Nanobody variants against a PrcB family protein from Thermaceae

The site on this protease complex subunit, a PrcB family protein from Thermaceae, poses a problem of mixed chemistry. Its beta strands and neighbouring loops place valines and isoleucines beside glutamates and amide side chains. A binder has to cover the hydrophobic groups while finding partners for any polar groups it shields from water.

Target sequence: PRRKPGPNPPAFLTWPPAPSVDFRTRSVAAFFWGLKPTGGYGLEVVGITYAGGTARVILNLQSPRPGAIVTQALTSPYVILELERVSRVVFTEPSGRVLAEARE

Starting nanobody: QLQLVESGGGLVQAGGSLRLSCTASGSGSPTGWFRQGPGKEREFVAYISWRNGNPYYADSVKGRFTISRDNAKNTLYLQMNSLKSEDTAVYYCAARDPGPYGDTFVWGKGTRVTVSS

Computed backbone of the complex, before any changes:
């Protein structure tokens, strides 16, 4: 059986400062799901929770159903998030499955 | 600015039902429900995708809770059936707030649900 490709590692953006982000009090993180052969792939943030210097980012990763009508162009789903200042970010699915982790 | 108002919480006997509502004002859309029980961390309950409309549930609530959305009213619902004492919590509506650098994530003030035996 064919396995889904794994997600790209998350990025933890702490320098240089992005426009309008104050890294003294904020953090920026990115998740790249990776290159996809068609449209119809979606990436949604379900929620973000904070505990002990860690942000937990819950992601919904959506693939096209078999037989779905999709654009025939390469796509690269990603999300960039402005967070409270944290030292660690964990990306999970709603089920709790860990997709990726990053540290400052 | 995005504001979320939850309602529908209250006291209910085990086995009973409640319907929670969350109305958003501003640019964001409500997408999910979380809850925080006494002495516990906030946990995921249910989510409905704005892209495809599919619902997703925590294992502990599957088959008992139903999430739905009324896009015209910008309102998210959580129908809670067969309630158990472990469902006692403050329930929070969550919304995505698109911004110029990226998305932020916003919570409502919460609505309390107490399930008595």
């Amino acid at each position: 059986p064919r396995r889904k490709p794994g997600p790209n590692p998350p990025a933890f953006l702490t320098w240089p400062p992005a426009p309008s982000v104050d890294f003294r009090t904020r953090s920026v993180a990115a998740f790249f799901w990776g290159l996809k052969p068609t449209g119809g792939y979606g990436l949604e943030v379900v929620g973000i929770t904070y505990a002990g210097g860690t942000a937990r980012v819950i992601l919904n990763l959506q693939s096209p159903r078999p037989g779905a009508i999709v654009t025939q162009a390469l796509t690269s789903p990603y999300v960039i998030l402005e967070l409270e200042r944290v030292s660690r970010v964990v990306f999970t699915e709603p089920s709790g499955r860990v997709l990726a982790e990053a540290r400052e | 600015q995005l504001q979320l108002v939850e309602s529908g919480g209250g006291l209910v006997q085990a086995g009973g039902s409640l319907r929670l509502s969350c109305t958003a004002s501003g640019s964001g859309s409500p997408t999910g429900w979380f809850r925080q029980g006494p002495g516990k961390e906030r946990e995921f309950v249910a989510y409905i995708s704005w892209r495809n409309g599919n619902p997703y549930y925590a294992d502990s609530v599957k088959g008992r809770f139903t999430i739905s959305r009324d896009n015209a009213k910008n309102t998210l619902y959580l129908q809670m059936n067969s309630l158990k004492s472990e469902d006692t919590a403050v329930y929070y509506c969550a919304a995505r707030d698109p911004g110029p650098y990226g998305d932020t994530f916003v919570w409502g003030k919460g609505t309390r649900v107490t399930v008595s035996s």

Numbering runs sequentially along each chain and follows no antibody scheme. All substitutions are in the nanobody, and target residues are labelled as such. Every structure and change in binding described here comes from computation, with no experimental measurement.

Variant 1. With S49->K and R51->Y, the modelled interface deteriorates sharply from the start. S49 originally hydrogen bonds to target E44 and Q62, while R51 lies against target G42 and holds target E44 through a salt bridge and a backbone hydrogen bond. The variant cannot be placed reliably on the target. Disruption of this polar cluster is a likely cause, though the pair does not separate the effects of its substitutions.

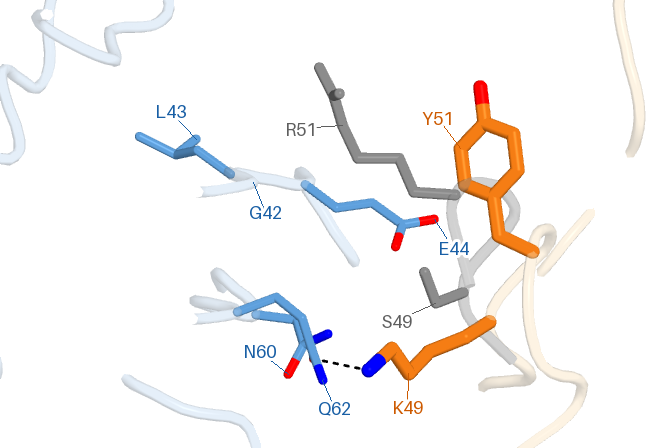
S49->K and R51->Y near target G42, E44, N60 and Q62, with old side chains gray, new ones orange and target residues blue. These views use one predicted model apiece and draw its polar contacts as dashes; the text counts only contacts that most of the models share.

Variant 2. Combining Y47->K with Y56->L makes the modelled interaction much weaker. In the starting design, Y47 hydrogen bonds to target E44 and rests against target E44, V46 and N60, while Y56 also touches target N60. No dependable binding geometry emerges, so the new contacts are unknown, and the start remains the best design so far.

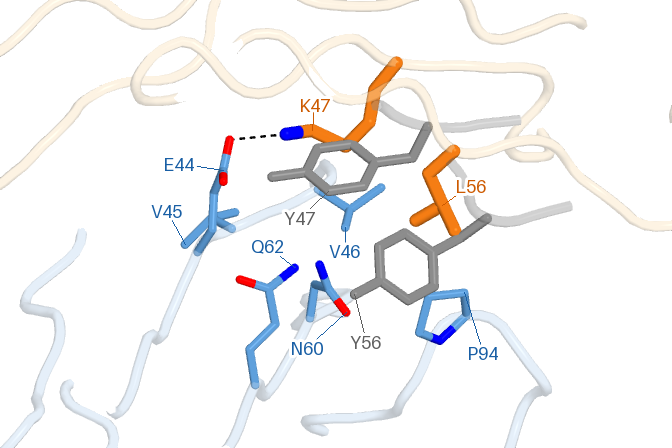
Y47->K and Y56->L near target E44, V46, N60 and P94.

Variant 3. F105->I leaves the modelled interface about as good as before. The phenyl ring covers the target strand from V45 through I48. Isoleucine keeps target V45, G47 and I48 but gives up V46, and nanobody W107 loses touch with target T49. An aromatic ring appears unnecessary here, but the substitution is not kept.

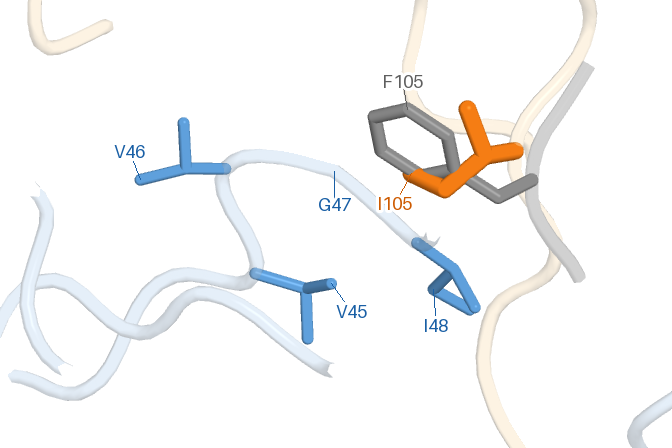
F105->I beside target V45, V46, G47 and I48.

Variant 4. Y56->L on its own outperforms the start in silico and gives the best design so far. Leucine sits against target N60 just as tyrosine does, so the contacts do not explain the gain. The result does point to Y47->K as the damaging substitution in variant 2.

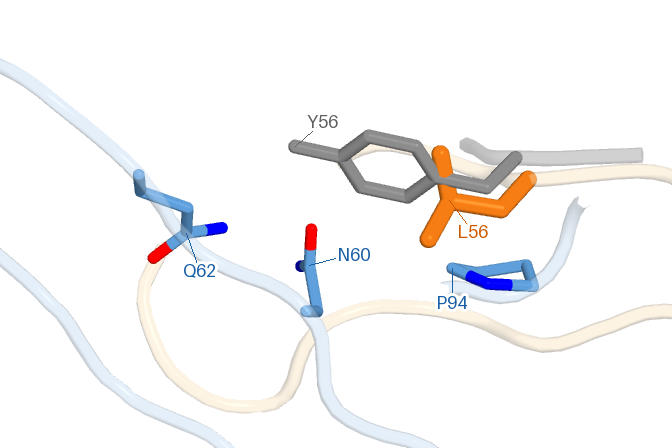
Y56->L beside target N60, Q62 and P94.

Variant 5. When S49->D and D103->S are added to the L56 design, the modelled interface deteriorates greatly. S103 preserves the main-chain hydrogen bonds that D103 makes with target I80 and E82. D49, however, loses the serine's bonds to target E44 and Q62 and only grazes target N60 and Q62. Nanobody Y47 also lets go of target E44, which now forms a salt bridge with nanobody R96. A carboxylate so near that glutamate plausibly upsets the polar network, although D103->S is not tested alone.

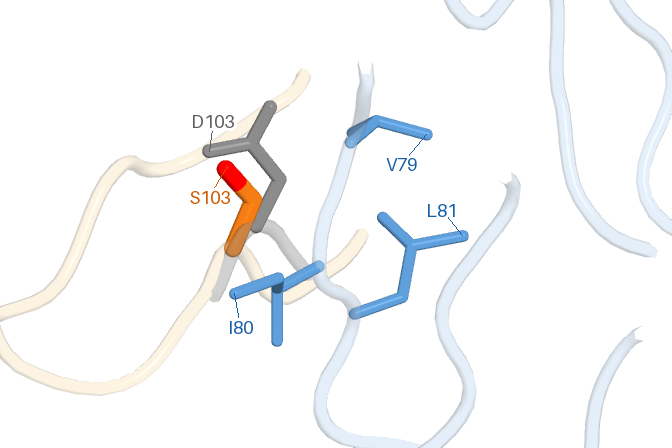
D103->S beside target V79, I80 and L81.

Variant 6. R51->K together with Y101->V leaves the modelled interaction essentially unchanged, and neither is carried forward. Lysine still touches target E44 but lacks the arginine's backbone hydrogen bond to it and its contact with target G42. Y101 lies against target A18, S20 and V21, whereas valine meets target V21 and V28. Both positions seem to allow some variation, unless opposite effects cancel.

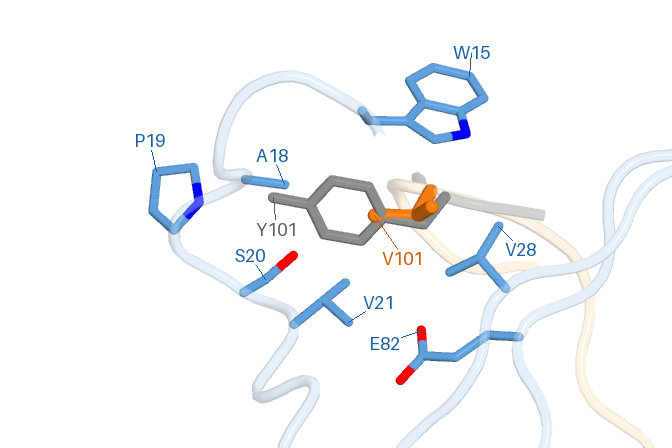
Y101->V among target A18, S20, V21 and V28.

Variant 7. F105->M performs on a par with the best design so far in silico and is set aside. Methionine retains the ring's contacts with target G47 and I48 while losing those with target V45 and V46. A flexible hydrophobic chain apparently serves as well as phenylalanine, despite covering less of the strand.

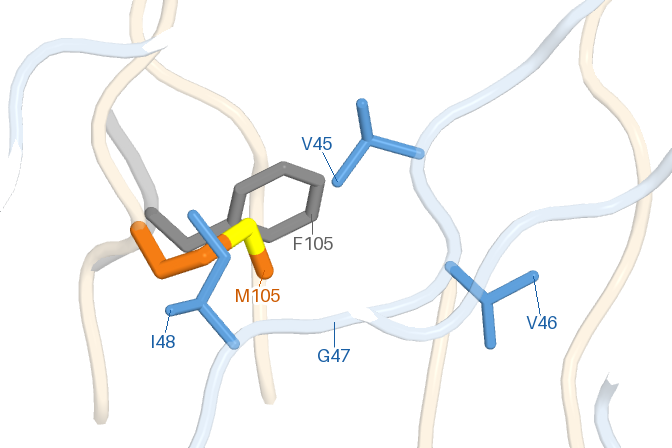
F105->M beside target V45, V46, G47 and I48.

Variant 8. With W50->E and F105->I, the modelled interface improves, and both join L56 in the best design so far. W50 leans against target E44, whereas E50 makes a backbone hydrogen bond to it, at the price of bringing like charges close. I105 meets target V45, G47 and I48, again giving up V46. Since F105->I is neutral in variant 3, W50->E probably supplies the gain, alone or in combination. A backbone bond needs no carboxylate, so the benefit may come from removing the bulky indole.

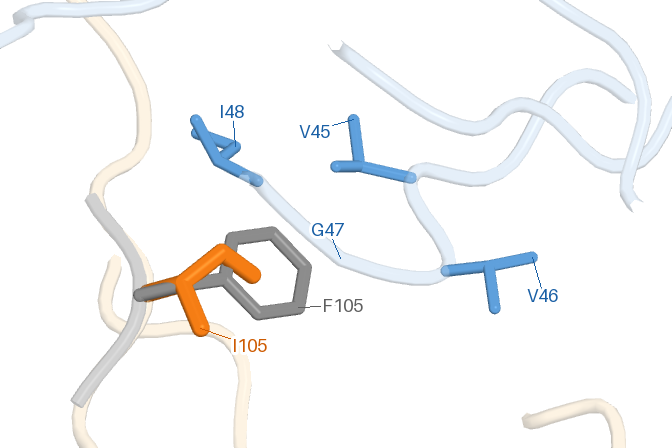
F105->I against the target strand from V45 to I48.

Variant 9. The modelled interaction gets stronger with Y101->H, which is carried forward. In the preceding design, tyrosine hydrogen bonds to the backbone of target P19 and S20 and lies along that loop as far as V21. Histidine hydrogen bonds to target S20 and touches target V21. The smaller polar ring may fit this loop more comfortably, even though it reaches less of it.

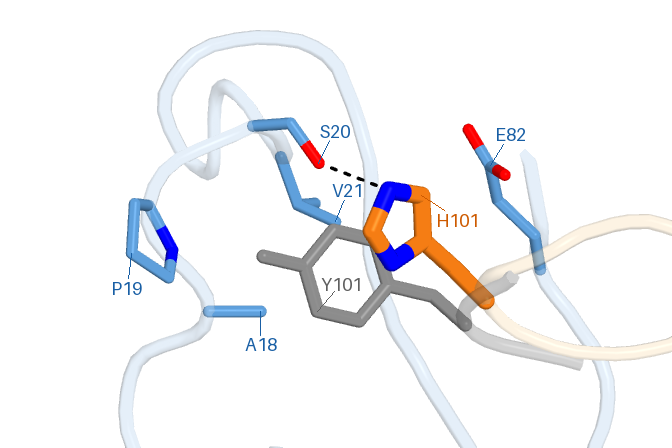
Y101->H beside target A18, P19, S20 and V21.

Variant 10. The design carrying Y47->D and I105->D underperforms severely in silico. It removes the tyrosine that engages target E44 and V46 and the isoleucine that covers target V45, G47 and I48, and no trustworthy complex results. Charge repulsion from target E44 and the cost of burying a carboxylate against a hydrophobic strand could each contribute.

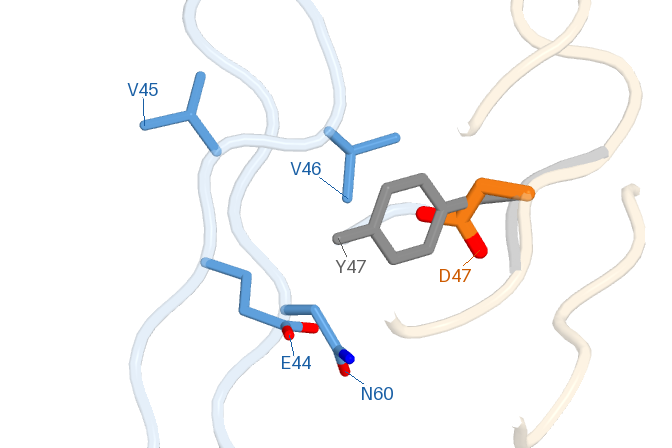
Y47->D near target E44, V45, V46 and N60, with the variant superimposed on the earlier design's pose.

Variant 11. After I105->L, the modelled interaction gets weaker, so isoleucine stays. Leucine keeps target G47 and I48 but loses target V45, while nanobody H101 picks up target A18. The different branching may fit the strand less well. The missing contact is not a full explanation, because methionine also loses it without penalty in an earlier background.

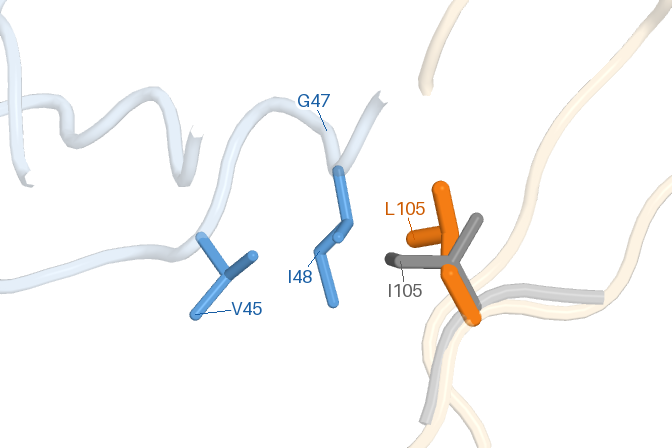
I105->L beside target V45, G47 and I48.

Variant 12. Y47->G causes the modelled interface to deteriorate drastically. Glycine can replace neither the tyrosine's hydrogen bond to target E44 nor its cover over target E44 and V46, and the nanobody has no convincing placement. As a lone substitution, this suggests that Y47 is a main support of the interface, although added backbone flexibility could also matter.

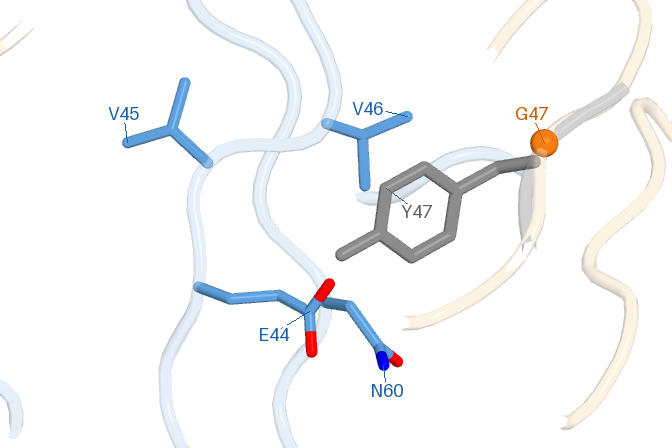
Y47->G beside target E44, V45, V46 and N60.

Variant 13. S49->P underperforms the best design so far by a wide margin in silico. Serine's hydrogen bonds to target E44 and Q62 give way to glancing contact with target E44, N60 and Q62. Nanobody R51 also loses its bonds to target Q62 and the backbone of target G40. Proline has no hydroxyl and constrains the main chain, which may explain why the disturbance spreads.

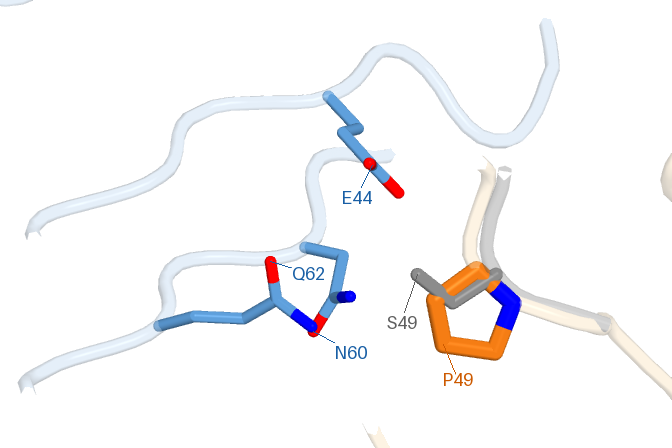
S49->P beside target E44, N60 and Q62.

Variant 14. With T104->N, the modelled interface deteriorates, and threonine is retained. T104 rests against target E82, whereas asparagine only brushes target R26 and E82. The compact, branched threonine probably offers a snug surface that the more polar amide cannot reproduce.

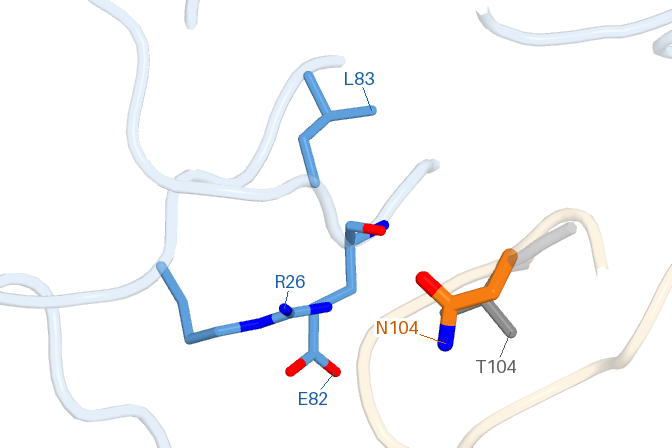
T104->N beside target R26, E82 and L83.

Variant 15. S49->K, this time alone, makes the modelled interaction far weaker. Lysine forms a salt bridge with target E44 in place of serine's hydrogen bonds to target E44 and Q62. Meanwhile, nanobody E50 loses its backbone bond to target E44, and R51 parts from target G40 and G42. The long side chain seems to displace its neighbours, costing more than the complementary charge returns.

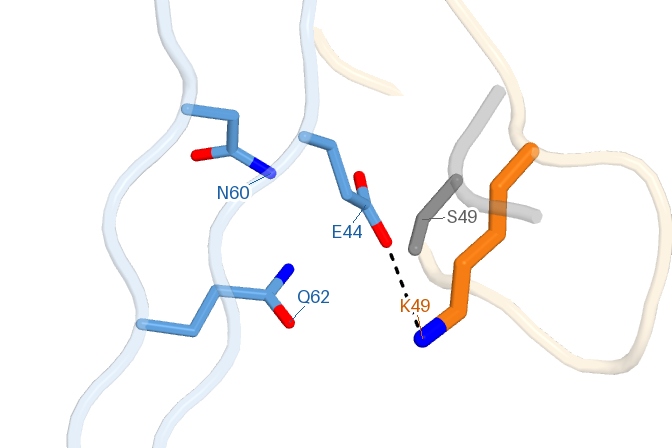
S49->K beside target E44, N60 and Q62.

Variant 16. Pairing Y47->V with N52->T gives a design that underperforms heavily in silico. Valine keeps the tyrosine's contact with target V46 but none with target E44, while T52 hydrogen bonds to target Q62, which N52 hardly reaches. Packing shifts elsewhere too: among other changes, nanobody F34 leaves target T49, F44 leaves target V46, and L56 moves from target N60 to P94. Given variant 12, losing tyrosine is the likelier cause, but the effect of N52->T is not isolated.

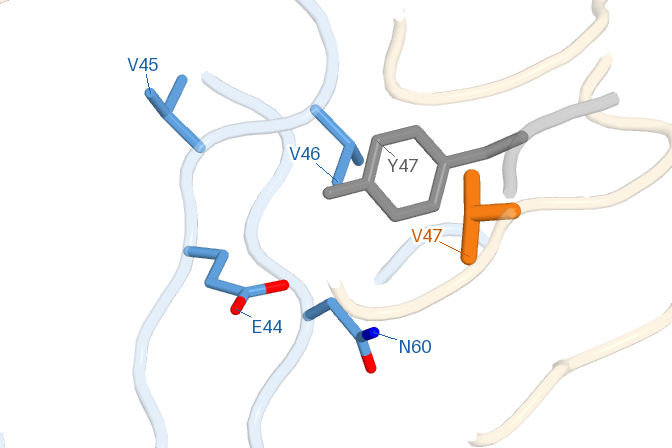
Y47->V beside target E44, V45, V46 and N60.

Variant 17. The modelled interaction gets weaker with S49->T. Threonine has a hydroxyl yet fails to reproduce serine's hydrogen bonds, only skimming target E44, N60 and Q62. Nanobody E50 gains contact with target E44, but R51 loses its bond to target Q62. The penalty is milder than with lysine or proline, yet even an added methyl group appears to spoil the geometry.

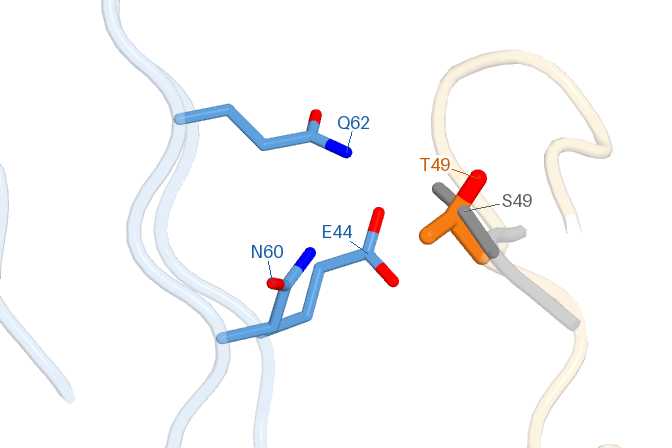
S49->T beside target E44, N60 and Q62.

Variant 18. With R51->P, the modelled interface deteriorates steeply. In the best design so far, R51 touches target G42, hydrogen bonds to target Q62 and the target G40 backbone, and makes a backbone bond to target E44. Proline holds no lasting contact, and the bonds from S49 to target Q62 and from E50 to target E44 also disappear. Since lysine is tolerated in variant 6, proline probably distorts this whole stretch of the nanobody.

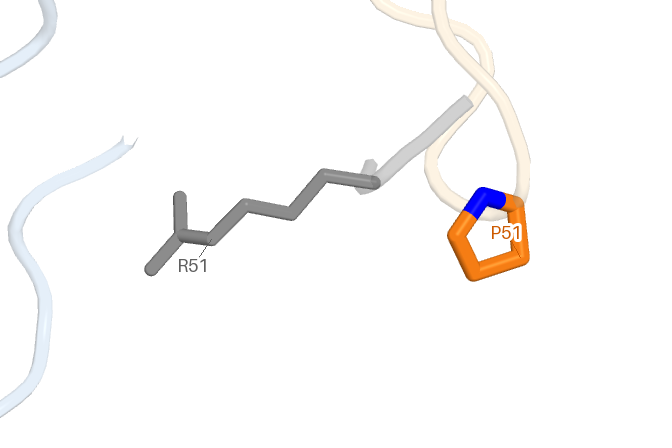
R51->P, with the earlier nanobody superimposed on the new pose and no target residue near enough to draw.

Variant 19. L56->Y, which restores the starting residue, underperforms in silico, so leucine stays. Either side chain lies against target N60, and the contacts again leave the difference unexplained. Together with variant 4, this shows the predicted preference for leucine holding in different backgrounds.

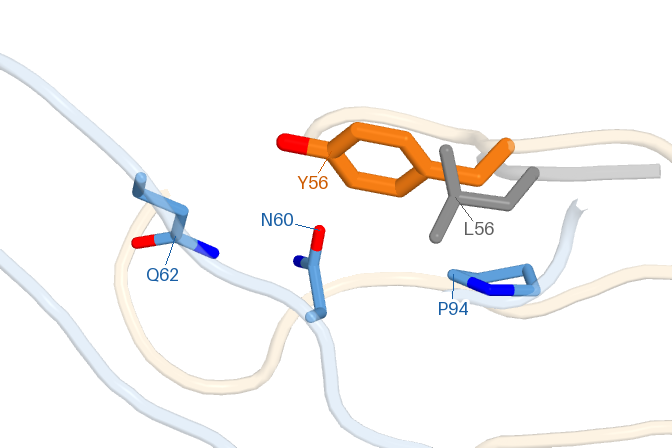
L56->Y beside target N60, Q62 and P94.

The best design overall is variant 9, which carries W50->E, Y56->L, Y101->H and F105->I. It far outperforms the start in silico, and its interface is predicted with confidence.

Final nanobody: QLQLVESGGGLVQAGGSLRLSCTASGSGSPTGWFRQGPGKEREFVAYISERNGNPLYADSVKGRFTISRDNAKNTLYLQMNSLKSEDTAVYYCAARDPGPHGDTIVWGKGTRVTVSS

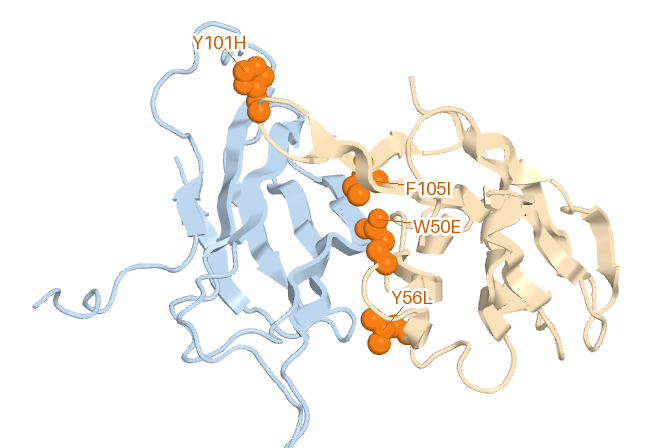
The whole final complex, with the target pale blue, the nanobody pale orange and the side chains that differ from the start as orange spheres.

The predictions favor a binder built around a precise polar fit to target E44 and Q62. Nanobody Y47 supplies a hydrogen bond and an aromatic surface, S49 supplies a small hydroxyl side chain, and positions 50 and 51 add backbone hydrogen bonds. Glutamate appears preferable to tryptophan at 50, and position 51 suits a long basic residue. Charge alone is a poor guide here, since E50 is accommodated near target E44 while K49 fares badly despite its salt bridge.

Around that core, the favored design covers the target's V45 to T49 strand with hydrophobic side chains: I105, along with F34 and F44, which are never varied. Phenylalanine and methionine also serve at 105 in earlier backgrounds. The models prefer leucine at 56 against target N60, histidine at 101 by target S20 and V21, and threonine at 104 against target E82, while D103 pairs its backbone with target I80 and E82. They argue against replacing Y47, enlarging or charging position 49, placing proline at 49 or 51, and using asparagine at 104 or leucine at 105.